The target was the flagellar export chaperone FliS from Polynucleobacter: MLNNRAMQSYQSINAQTSVGISEPADLILLVFEKLFDHLNAAEKKLIEQENAQIPFDKALDIFTIGLVPALDIERGGEIASNLASLYDWSIRHLMKAKIHKDPVMVREVHDVLLPIYESWRDAVVPLGKVA

The starting design was a 94-residue minibinder: MSEEEKILEELKKVLEEGKKEMEELKKKGASYEEIREALRPYRIKIPKYLRILFKSNDPEILERVNDLKSTYPWTEFLFFGPGPEDIPKEILED

Predicted complex (target, then binder):
């Protein structure tokens, strides 16, 4: 799990919203939602001692061909660099979770990314549409 | 040599070549955009290899991929420009 200082840094990024992403924010939010679906599925399969290969592979694909390439380091500066570090840690953590069949490590990845997603979602959705 | 080991060696080669080219361009004072454009072939190739290797059931292969990421921070290459022009739509589907 990330230490408290790193988590506070990522929460500050959430408050500054969507800077450093080269794709439309709506598309990135959908990509996060699919990531969480796959992380939850991988965790559930590990808890139930079932084969979790498919949800792990899909989650790693989302980082590799979705979230990482969507970063815009030139425009996003420190915010995008911090996200890149978080995504790299997430990929490494998921690979270890897959090797060791550890559902807690899967949940940890989910939990560090969720506040980022929620901050972006809340910043993108106009107030009148959040019914 | 297994197919996954062949792909791992190709990934290592691509990462080494990309690092050398990036360093040479920096020494020449190339702009961000020039480095970004020059590294485009690596940004295309690296994810293709990683997707295959991440799907391995061999813990040794997965550990070696993690070790390569420590030596060659492959995400750094991806940051010098766009990855795929669009996010593949299959990752958004149920």
């Amino acid at each position: 799990m990330l230490n408290n200082r790193a988590m506070q840094s990522y929460q500050s990024i959430n408050a500054q919203t969507s800077v450093g992403i080269s794709e439309p924010a709506d598309l990135i939010l959908l990509v996060f939602e699919k990531l969480f679906d796959h992380l939850n599925a991988a965790e559930k399969k590990l808890i139930e001692q079932e084969n979790a290969q498919i949800p792990f592979d899909k989650a790693l694909d989302i980082f590799t061909i979705g979230l990482v390439p969507a970063l815009d380091i030139e425009r996003g500066g420190e915010i995008a660099s911090n996200l890149a570090s978080l995504y790299d840690w997430s990929i490494r953590h998921l690979m270890k979770a897959k090797i060791h069949k550890d559902p807690v490590m899967v949940r940890e990845v989910h939990d560090v990314l969720l506040p980022i997603y929620e901050s972006w979602r809340d910043a993108v959705v106009p107030l009148g549409k959040v019914a | 040599m297994s197919e996954e080991e062949k792909i791992l060696e190709e990934l290592k080669k691509v990462l080494e070549e990309g690092k050398k080219e990036m360093e040479e361009l920096k020494k020449k004072g190339a702009s961000y955009e020039e480095i970004r454009e020059a590294l485009r072939p690596y940004r295309i190739k690296i994810p293709k290899y990683l997707r295959i290797l991440f799907k391995s059931n061999d813990p040794e292969i997965l550990e070696r991929v993690n070790d390569l990421k420590s030596t060659y921070p492959w995400t750094e290459f991806l940051f010098f420009g766009p990855g795929p022009e669009d996010i593949p739509k299959e990752i958004l589907e149920d």

The site was largely helical. On the target, it comprised a nonpolar surface around L27, V31, I62, I65 and V68, the acidic pair D57 and D61, and a stretch from D88 to I99 that mixed charged and nonpolar side chains. All structures were modelled, so every effect on binding is a prediction, not a measurement. Each mutant was built on, and compared with, the best design so far, termed the template.

## Mutant 1: F80Q

Binder F80, in a loop, had no stable contact with the target. F80Q made for a binder of essentially unchanged predicted affinity, and the template was kept. The glutamine only grazed target L71, suggesting that neither side chain contributed much in this pose.

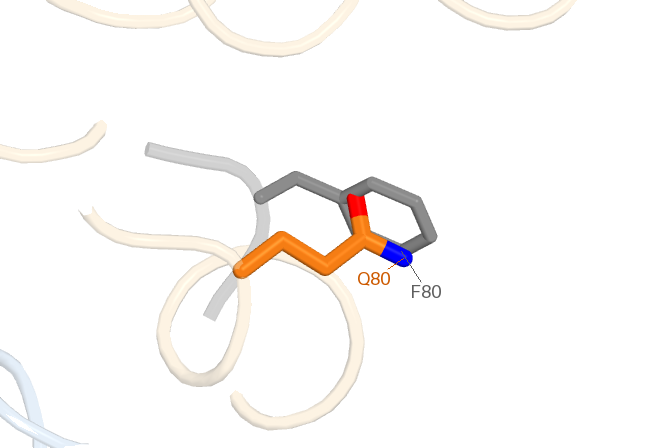
F80Q, with no target residue near enough to draw; close-ups show the old side chain in gray, the new in orange and target residues in blue. In every panel, a dashed line is a polar contact in that particular model; the text goes by what most predictions agree on, which may be fewer bonds.

## Mutant 2: F54S

Binder F54, in helix 2, lay against target L60, I91 and M95, and its backbone hydrogen-bonded to K98. After F54S, modelled binding moved downward. Serine kept the hydrogen bond and still reached L60 and M95, but lost target I91, while binder L50 gained contact with target T64. A small polar side chain probably covered this nonpolar patch too poorly.

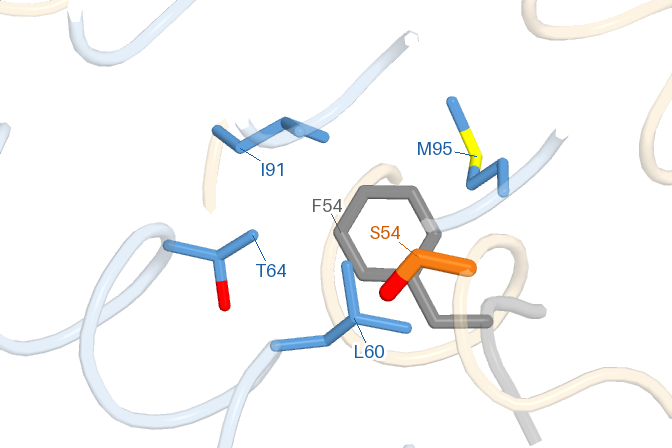
F54S beside target L60, T64, I91 and M95.

## Mutant 3: K55D

Binder K55, also in helix 2, formed a salt bridge with target D61, rested against D57 and hydrogen-bonded through its backbone to Q53. With K55D, the binder was predicted to bind far less readily. No reliable pose emerged, probably because the charge reversal removed the salt bridge and set a carboxylate against two others.

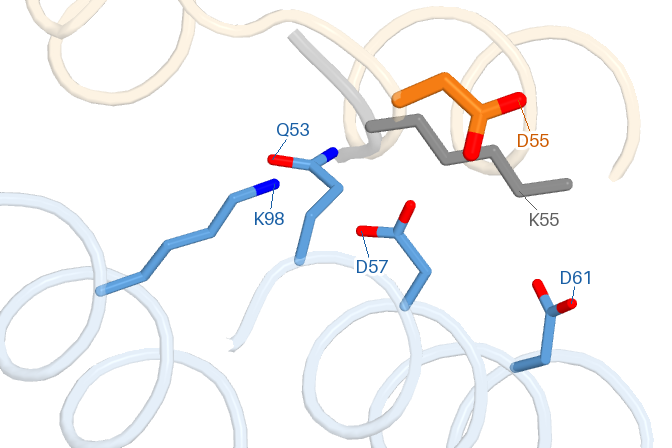
K55D laid onto the template's pose, with target Q53, D57, D61 and K98.

## Mutant 4: R51E/K55R

Binder R51, a turn from K55, shared its salt-bridge partner, target D61, and also lay along T64 and I65. The predicted affinity of R51E/K55R was far lower than the template's. The complex could not be modelled with confidence. Since K55R conserved charge, repulsion between E51 and target D61 was the likelier cause, although the substitutions were not separated.

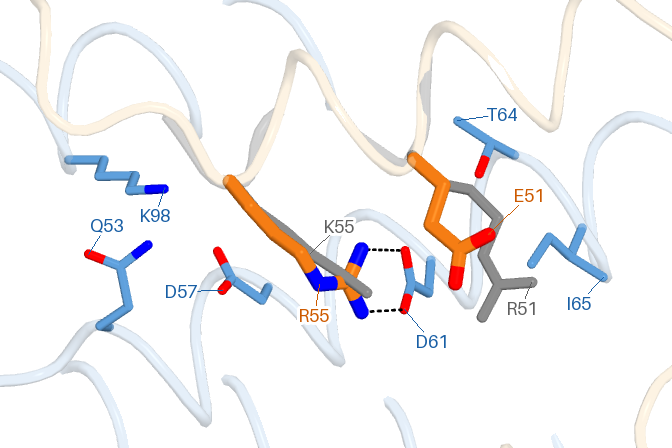
R51E/K55R with target Q53, D57, D61, T64, I65 and K98.

## Mutant 5: P59Y

Binder P59, in helix 3, only brushed target I99. P59Y was predicted to make the design bind no differently, and it was not carried forward. Tyrosine settled against target I99 and H100, the pose shifted, and binder L62 reached target K96. The added contacts apparently brought no net benefit.

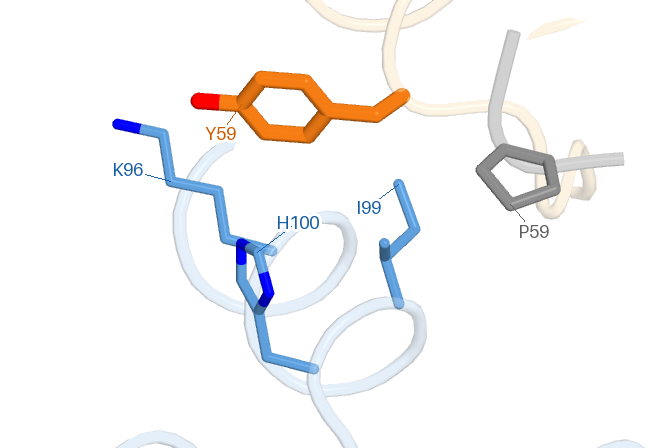
P59Y beside target K96, I99 and H100.

## Mutant 6: P47G

Binder P47, in helix 2, made marginal contact with target T64 and I65. P47G gave a comparable binder in the model, leaving the template in place. Glycine stayed loosely in touch with T64, and binder E90 gained contact with target I65. The proline ring seemed to offer the interface little.

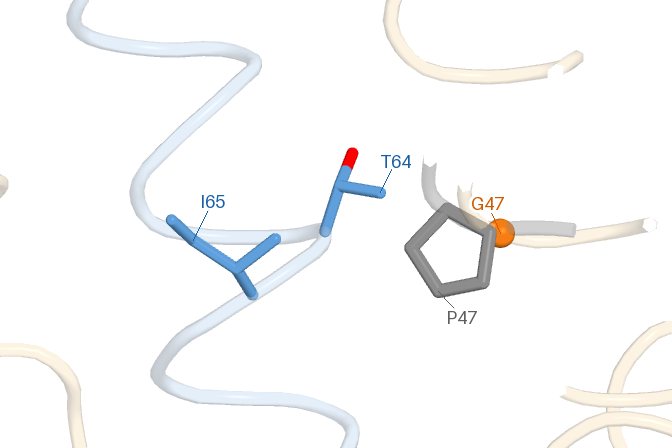
P47G near target T64 and I65.

## Mutant 7: R51N/F79M

R51N replaced the arginine paired with target D61, and F79M replaced a loop phenylalanine resting on target I73. Computed binding fell steeply. No dependable pose was found. Asparagine is too short and lacks the charge to reproduce the arginine's pairing, which may explain the result, though F79M could have contributed.

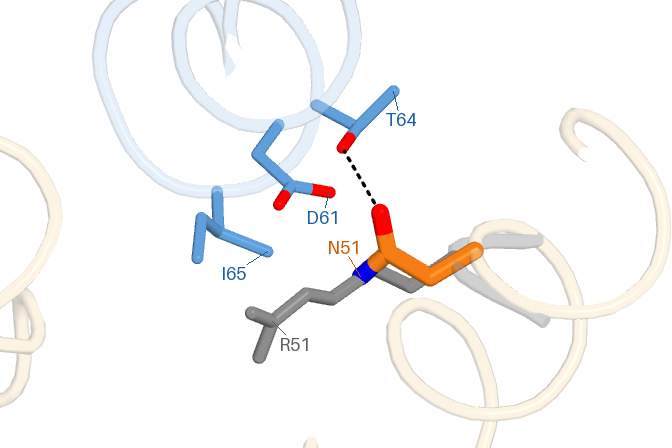
R51N, from the double mutant, with target D61, T64 and I65.

## Mutant 8: E63I

Binder E63, in helix 3, lay against target I99. Carrying E63I, the binder was expected to engage the target less readily. Isoleucine scarcely reached I99, and the distant salt bridge between binder D94 and target K34 disappeared. Reach may have mattered more here than nonpolar character, but the local contacts did not explain the remote loss.

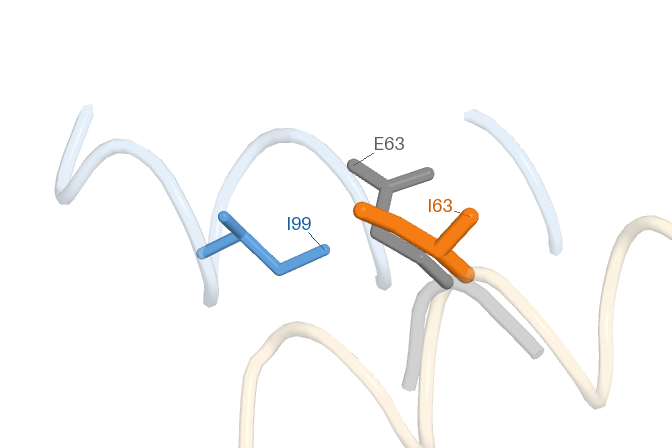
E63I beside target I99.

## Mutant 9: K55D/F79L

K55D again reversed the charge facing target D57 and D61, while F79L altered the residue on target I73. Predicted affinity was much lower than for the template, and the binder could not be placed reliably. K55D alone had done the same, so the mutant revealed little about F79L.

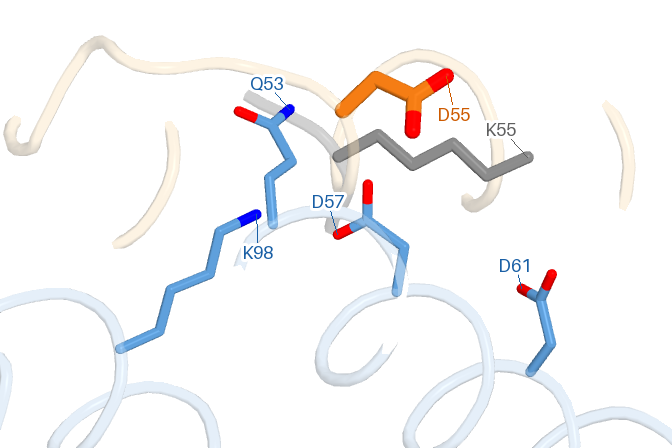
K55D, from the double mutant, with target Q53, D57, D61 and K98.

## Mutant 10: P84S/I91M

In the binder's C-terminal loop, P84 skimmed target P69, and I91 sat against target I62 and I65. P84S/I91M made the design bind worse in the model. Serine lightly touched P69 and A70, while methionine kept both isoleucine contacts and reached target G66, which binder I87 lost. The longer side chain may have crowded I87, or removing proline may have loosened the loop.

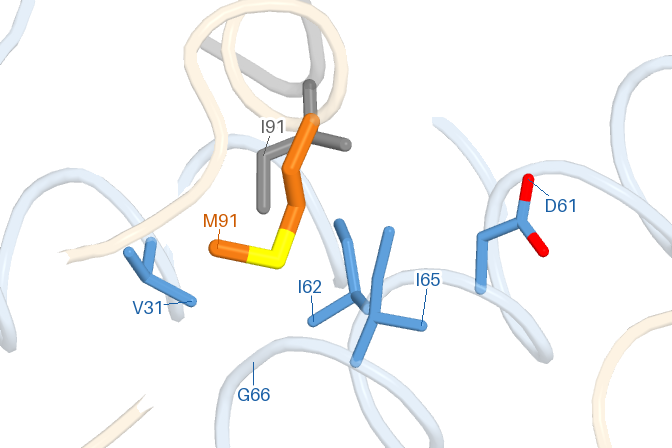
I91M among target V31, D61, I62, I65 and G66.

## Mutant 11: S56D

Binder S56, in the loop after helix 2, hydrogen-bonded through its backbone to target K98. S56D made for a far worse predicted binder, with no trustworthy pose. Aspartate has the same backbone groups, so this contact did not explain the result. A negative charge next to K55 may have disturbed that residue's pairing with the target's acidic patch.

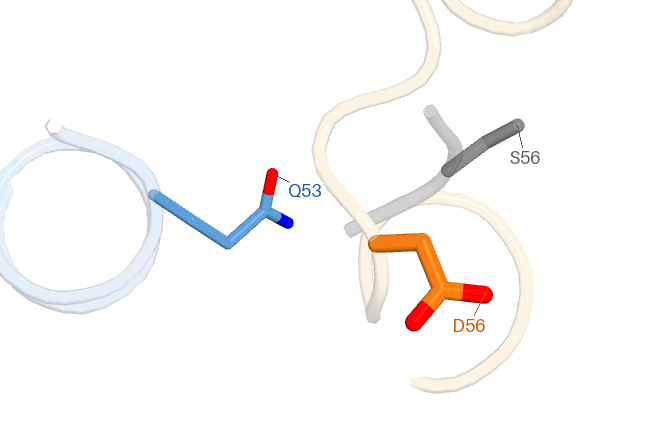
S56D laid onto the template's pose, near target Q53.

## Mutant 12: R51Y

R51Y alone replaced the arginine that paired with target D61 and lay along T64 and I65. Modelled binding dropped sharply, and no pose could be assigned with confidence. This mutant isolated position 51, suggesting that a large but uncharged side chain could not stand in for arginine.

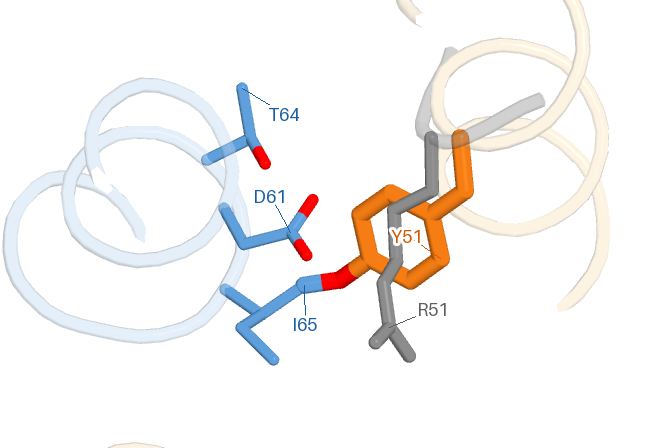
R51Y with target D61, T64 and I65.

## Mutant 13: Y32E

Binder Y32, in helix 2, leaned on target E74. With Y32E, the design was predicted to bind about as before, and the template stood. Glutamate made no lasting contact with the target, so the tyrosine's contact was probably dispensable.

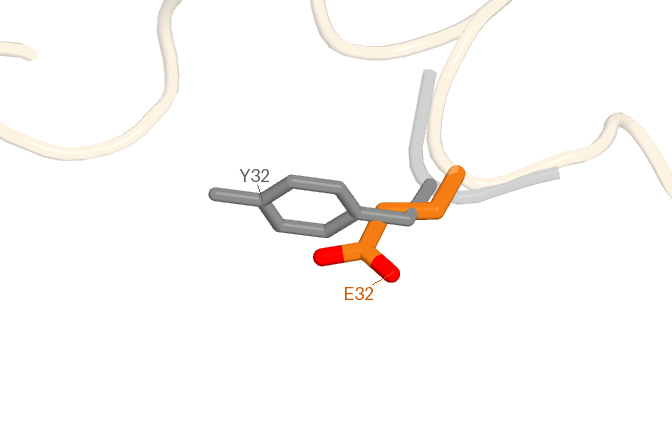
Y32E with the old binder laid onto the new pose, and no target residue close enough to draw.

## Mutant 14: F54M/I91V

Binder F54 covered target L60, I91 and M95, while binder I91 met target I62 and I65. The predicted affinity of F54M/I91V was higher, and it became the template. Methionine kept L60, M95 and the backbone hydrogen bond to K98, exchanging target I91 for T64. Valine retained both isoleucine contacts. Elsewhere, binder T75 reached target A84, and binder D86 met target N14, hydrogen-bonding to its backbone. Slimmer side chains that were still nonpolar may have let the binder seat better, but neither substitution could be credited alone.

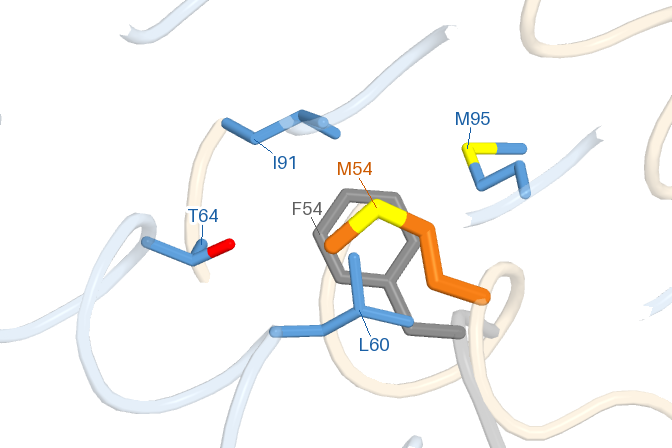
F54M beside target L60, T64, I91 and M95.

## Mutant 15: I87N

In the new template, binder loop residue I87 nestled among target I13, L27, V31, G66 and A70. I87N was predicted to make the design bind worse. Asparagine merely brushed I65 and the pose shifted. Binder V91 gained target V31, but binder M54, W74 and T75 lost target T64, V68 and A84, respectively. The isoleucine probably anchored the loop in a nonpolar pocket ill suited to an amide.

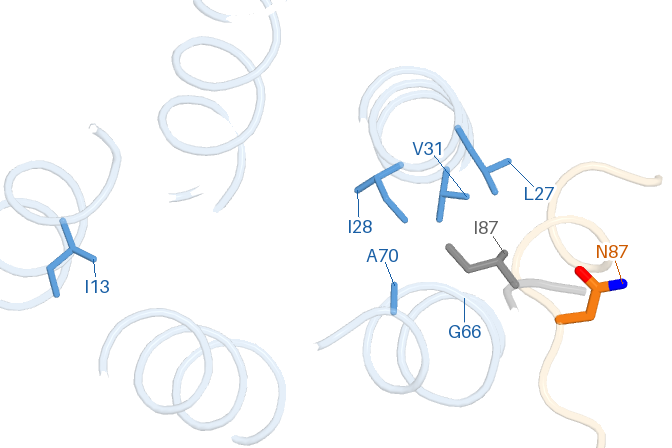
I87N with target I13, L27, I28, V31, G66 and A70.

## Mutant 16: R51L/N57Q

Binder R51 still paired with target D61 and lay against I65, while loop residue N57 grazed target Q53. R51L/N57Q yielded a much poorer binder in the model. Leucine contacted D61, T64 and I65 without a salt bridge, and glutamine remained marginal at Q53. Binder L78 lost target V68, and binder D86 lost target N14. As in the other R51 mutants, the missing positive charge was the likely cause, although N57Q was not tested alone.

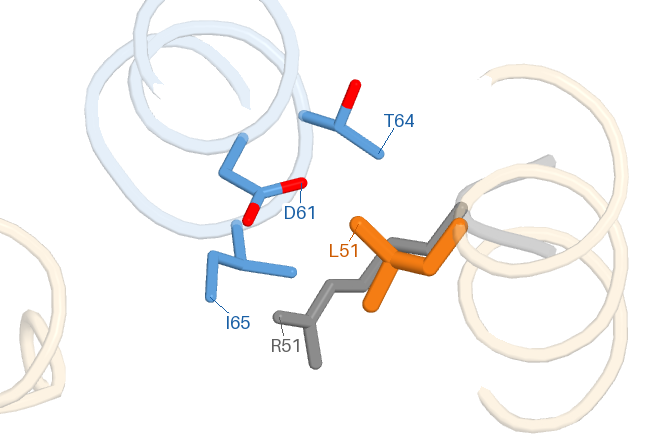
R51L with target D61, T64 and I65.

## Mutant 17: P59R/F79L

Binder P59 lay just within reach of target I99, and binder F79 rested on target I73. After P59R/F79L, computed binding declined. Arginine lay against I99, and leucine met L71, I73 and A84, but binder S56 lost its hydrogen bond to target K98 and binder D86 parted from target N14. The local gains may have cost some fit elsewhere, though the contacts did not show which substitution was responsible.

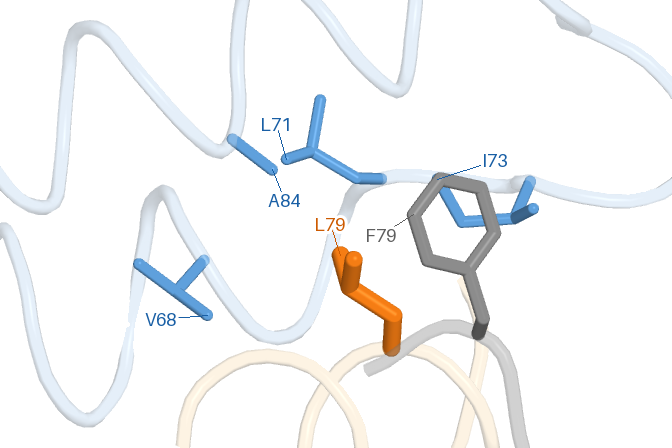
F79L with the old binder laid onto the new pose, beside target V68, L71, I73 and A84.

## Mutant 18: K69L

Binder K69, in helix 3, formed a salt bridge with target D88 and lay against R92. With K69L, the binder was predicted to bind more readily, and this mutant became the template. Leucine kept the R92 contact, and binder N66 gained target K96. The salt bridge was lost, as were the hydrogen bonds from binder S56 to target K98 and from binder D86 to the backbone of target N14. Leucine probably suited the aliphatic stem of R92 without setting a like charge beside it.

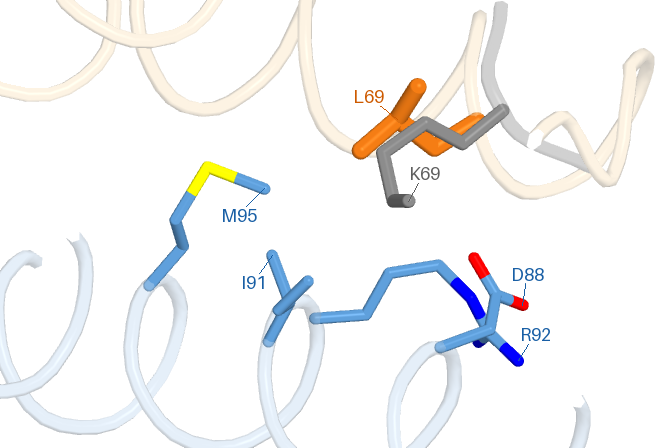
K69L beside target D88, I91, R92 and M95.

## Mutant 19: E93I

Binder E93, near the C-terminus, made only glancing contact with target H38 and K58. The predicted affinity of E93I was similar to the template's, and the substitution was not retained. Isoleucine touched the same residues just as lightly, while binder D94 came near the like-charged target D37. The position appeared too peripheral to matter much.

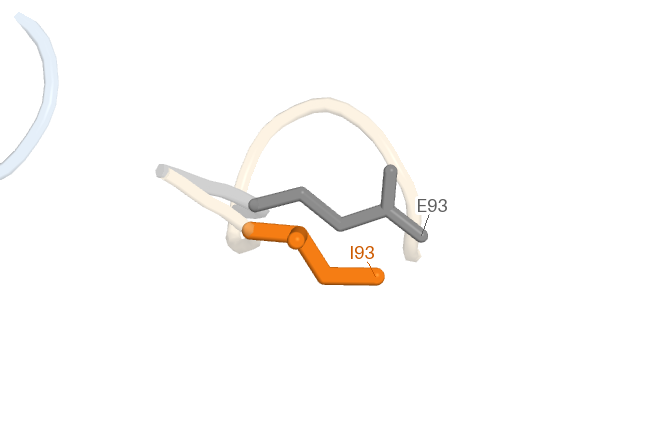
E93I, with no target residue close enough to draw.

## The final design

The best design was mutant 18, which carried F54M/K69L/I91V. Its interface was modelled with confidence, and it was predicted to bind far better than the starting design.

Its sequence was: MSEEEKILEELKKVLEEGKKEMEELKKKGASYEEIREALRPYRIKIPKYLRILMKSNDPEILERVNDLLSTYPWTEFLFFGPGPEDIPKEVLED

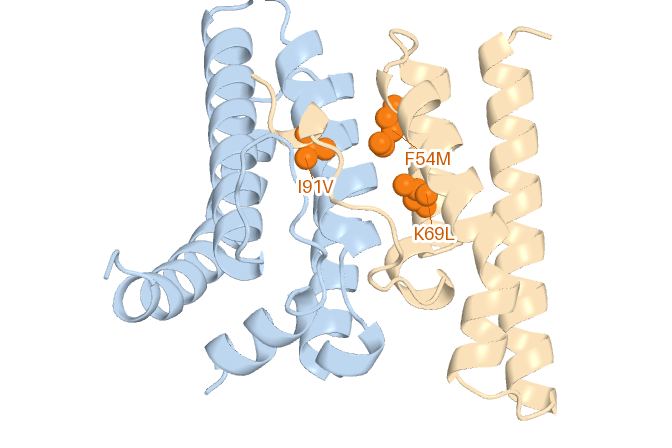
The final complex, with the target in pale blue, the binder in pale orange and side chains that differ from the start as orange spheres.

## What the target favored

The predictions favored positive charge at binder positions 51 and 55, facing target D61 and D57. Every mutant lacking R51 or K55 fared far worse, as did the one with aspartate at neighboring position 56. Not every salt bridge was worth keeping, however: at position 69, beside target R92, leucine was preferred to a lysine paired with target D88.

Nonpolar side chains carried much of the remaining interface. The models favored a sizeable one at binder position 54, over target L60 and M95, and isoleucine at 87, against target L27, V31 and A70. Methionine at 54 was favored together with a compact valine at 91, against target I62 and I65. The predictions argued against small polar residues at 54 or 87 and against isoleucine in place of E63. Single substitutions at binder positions 32, 47, 59, 80 and 93 made little predicted difference, even where they added contacts.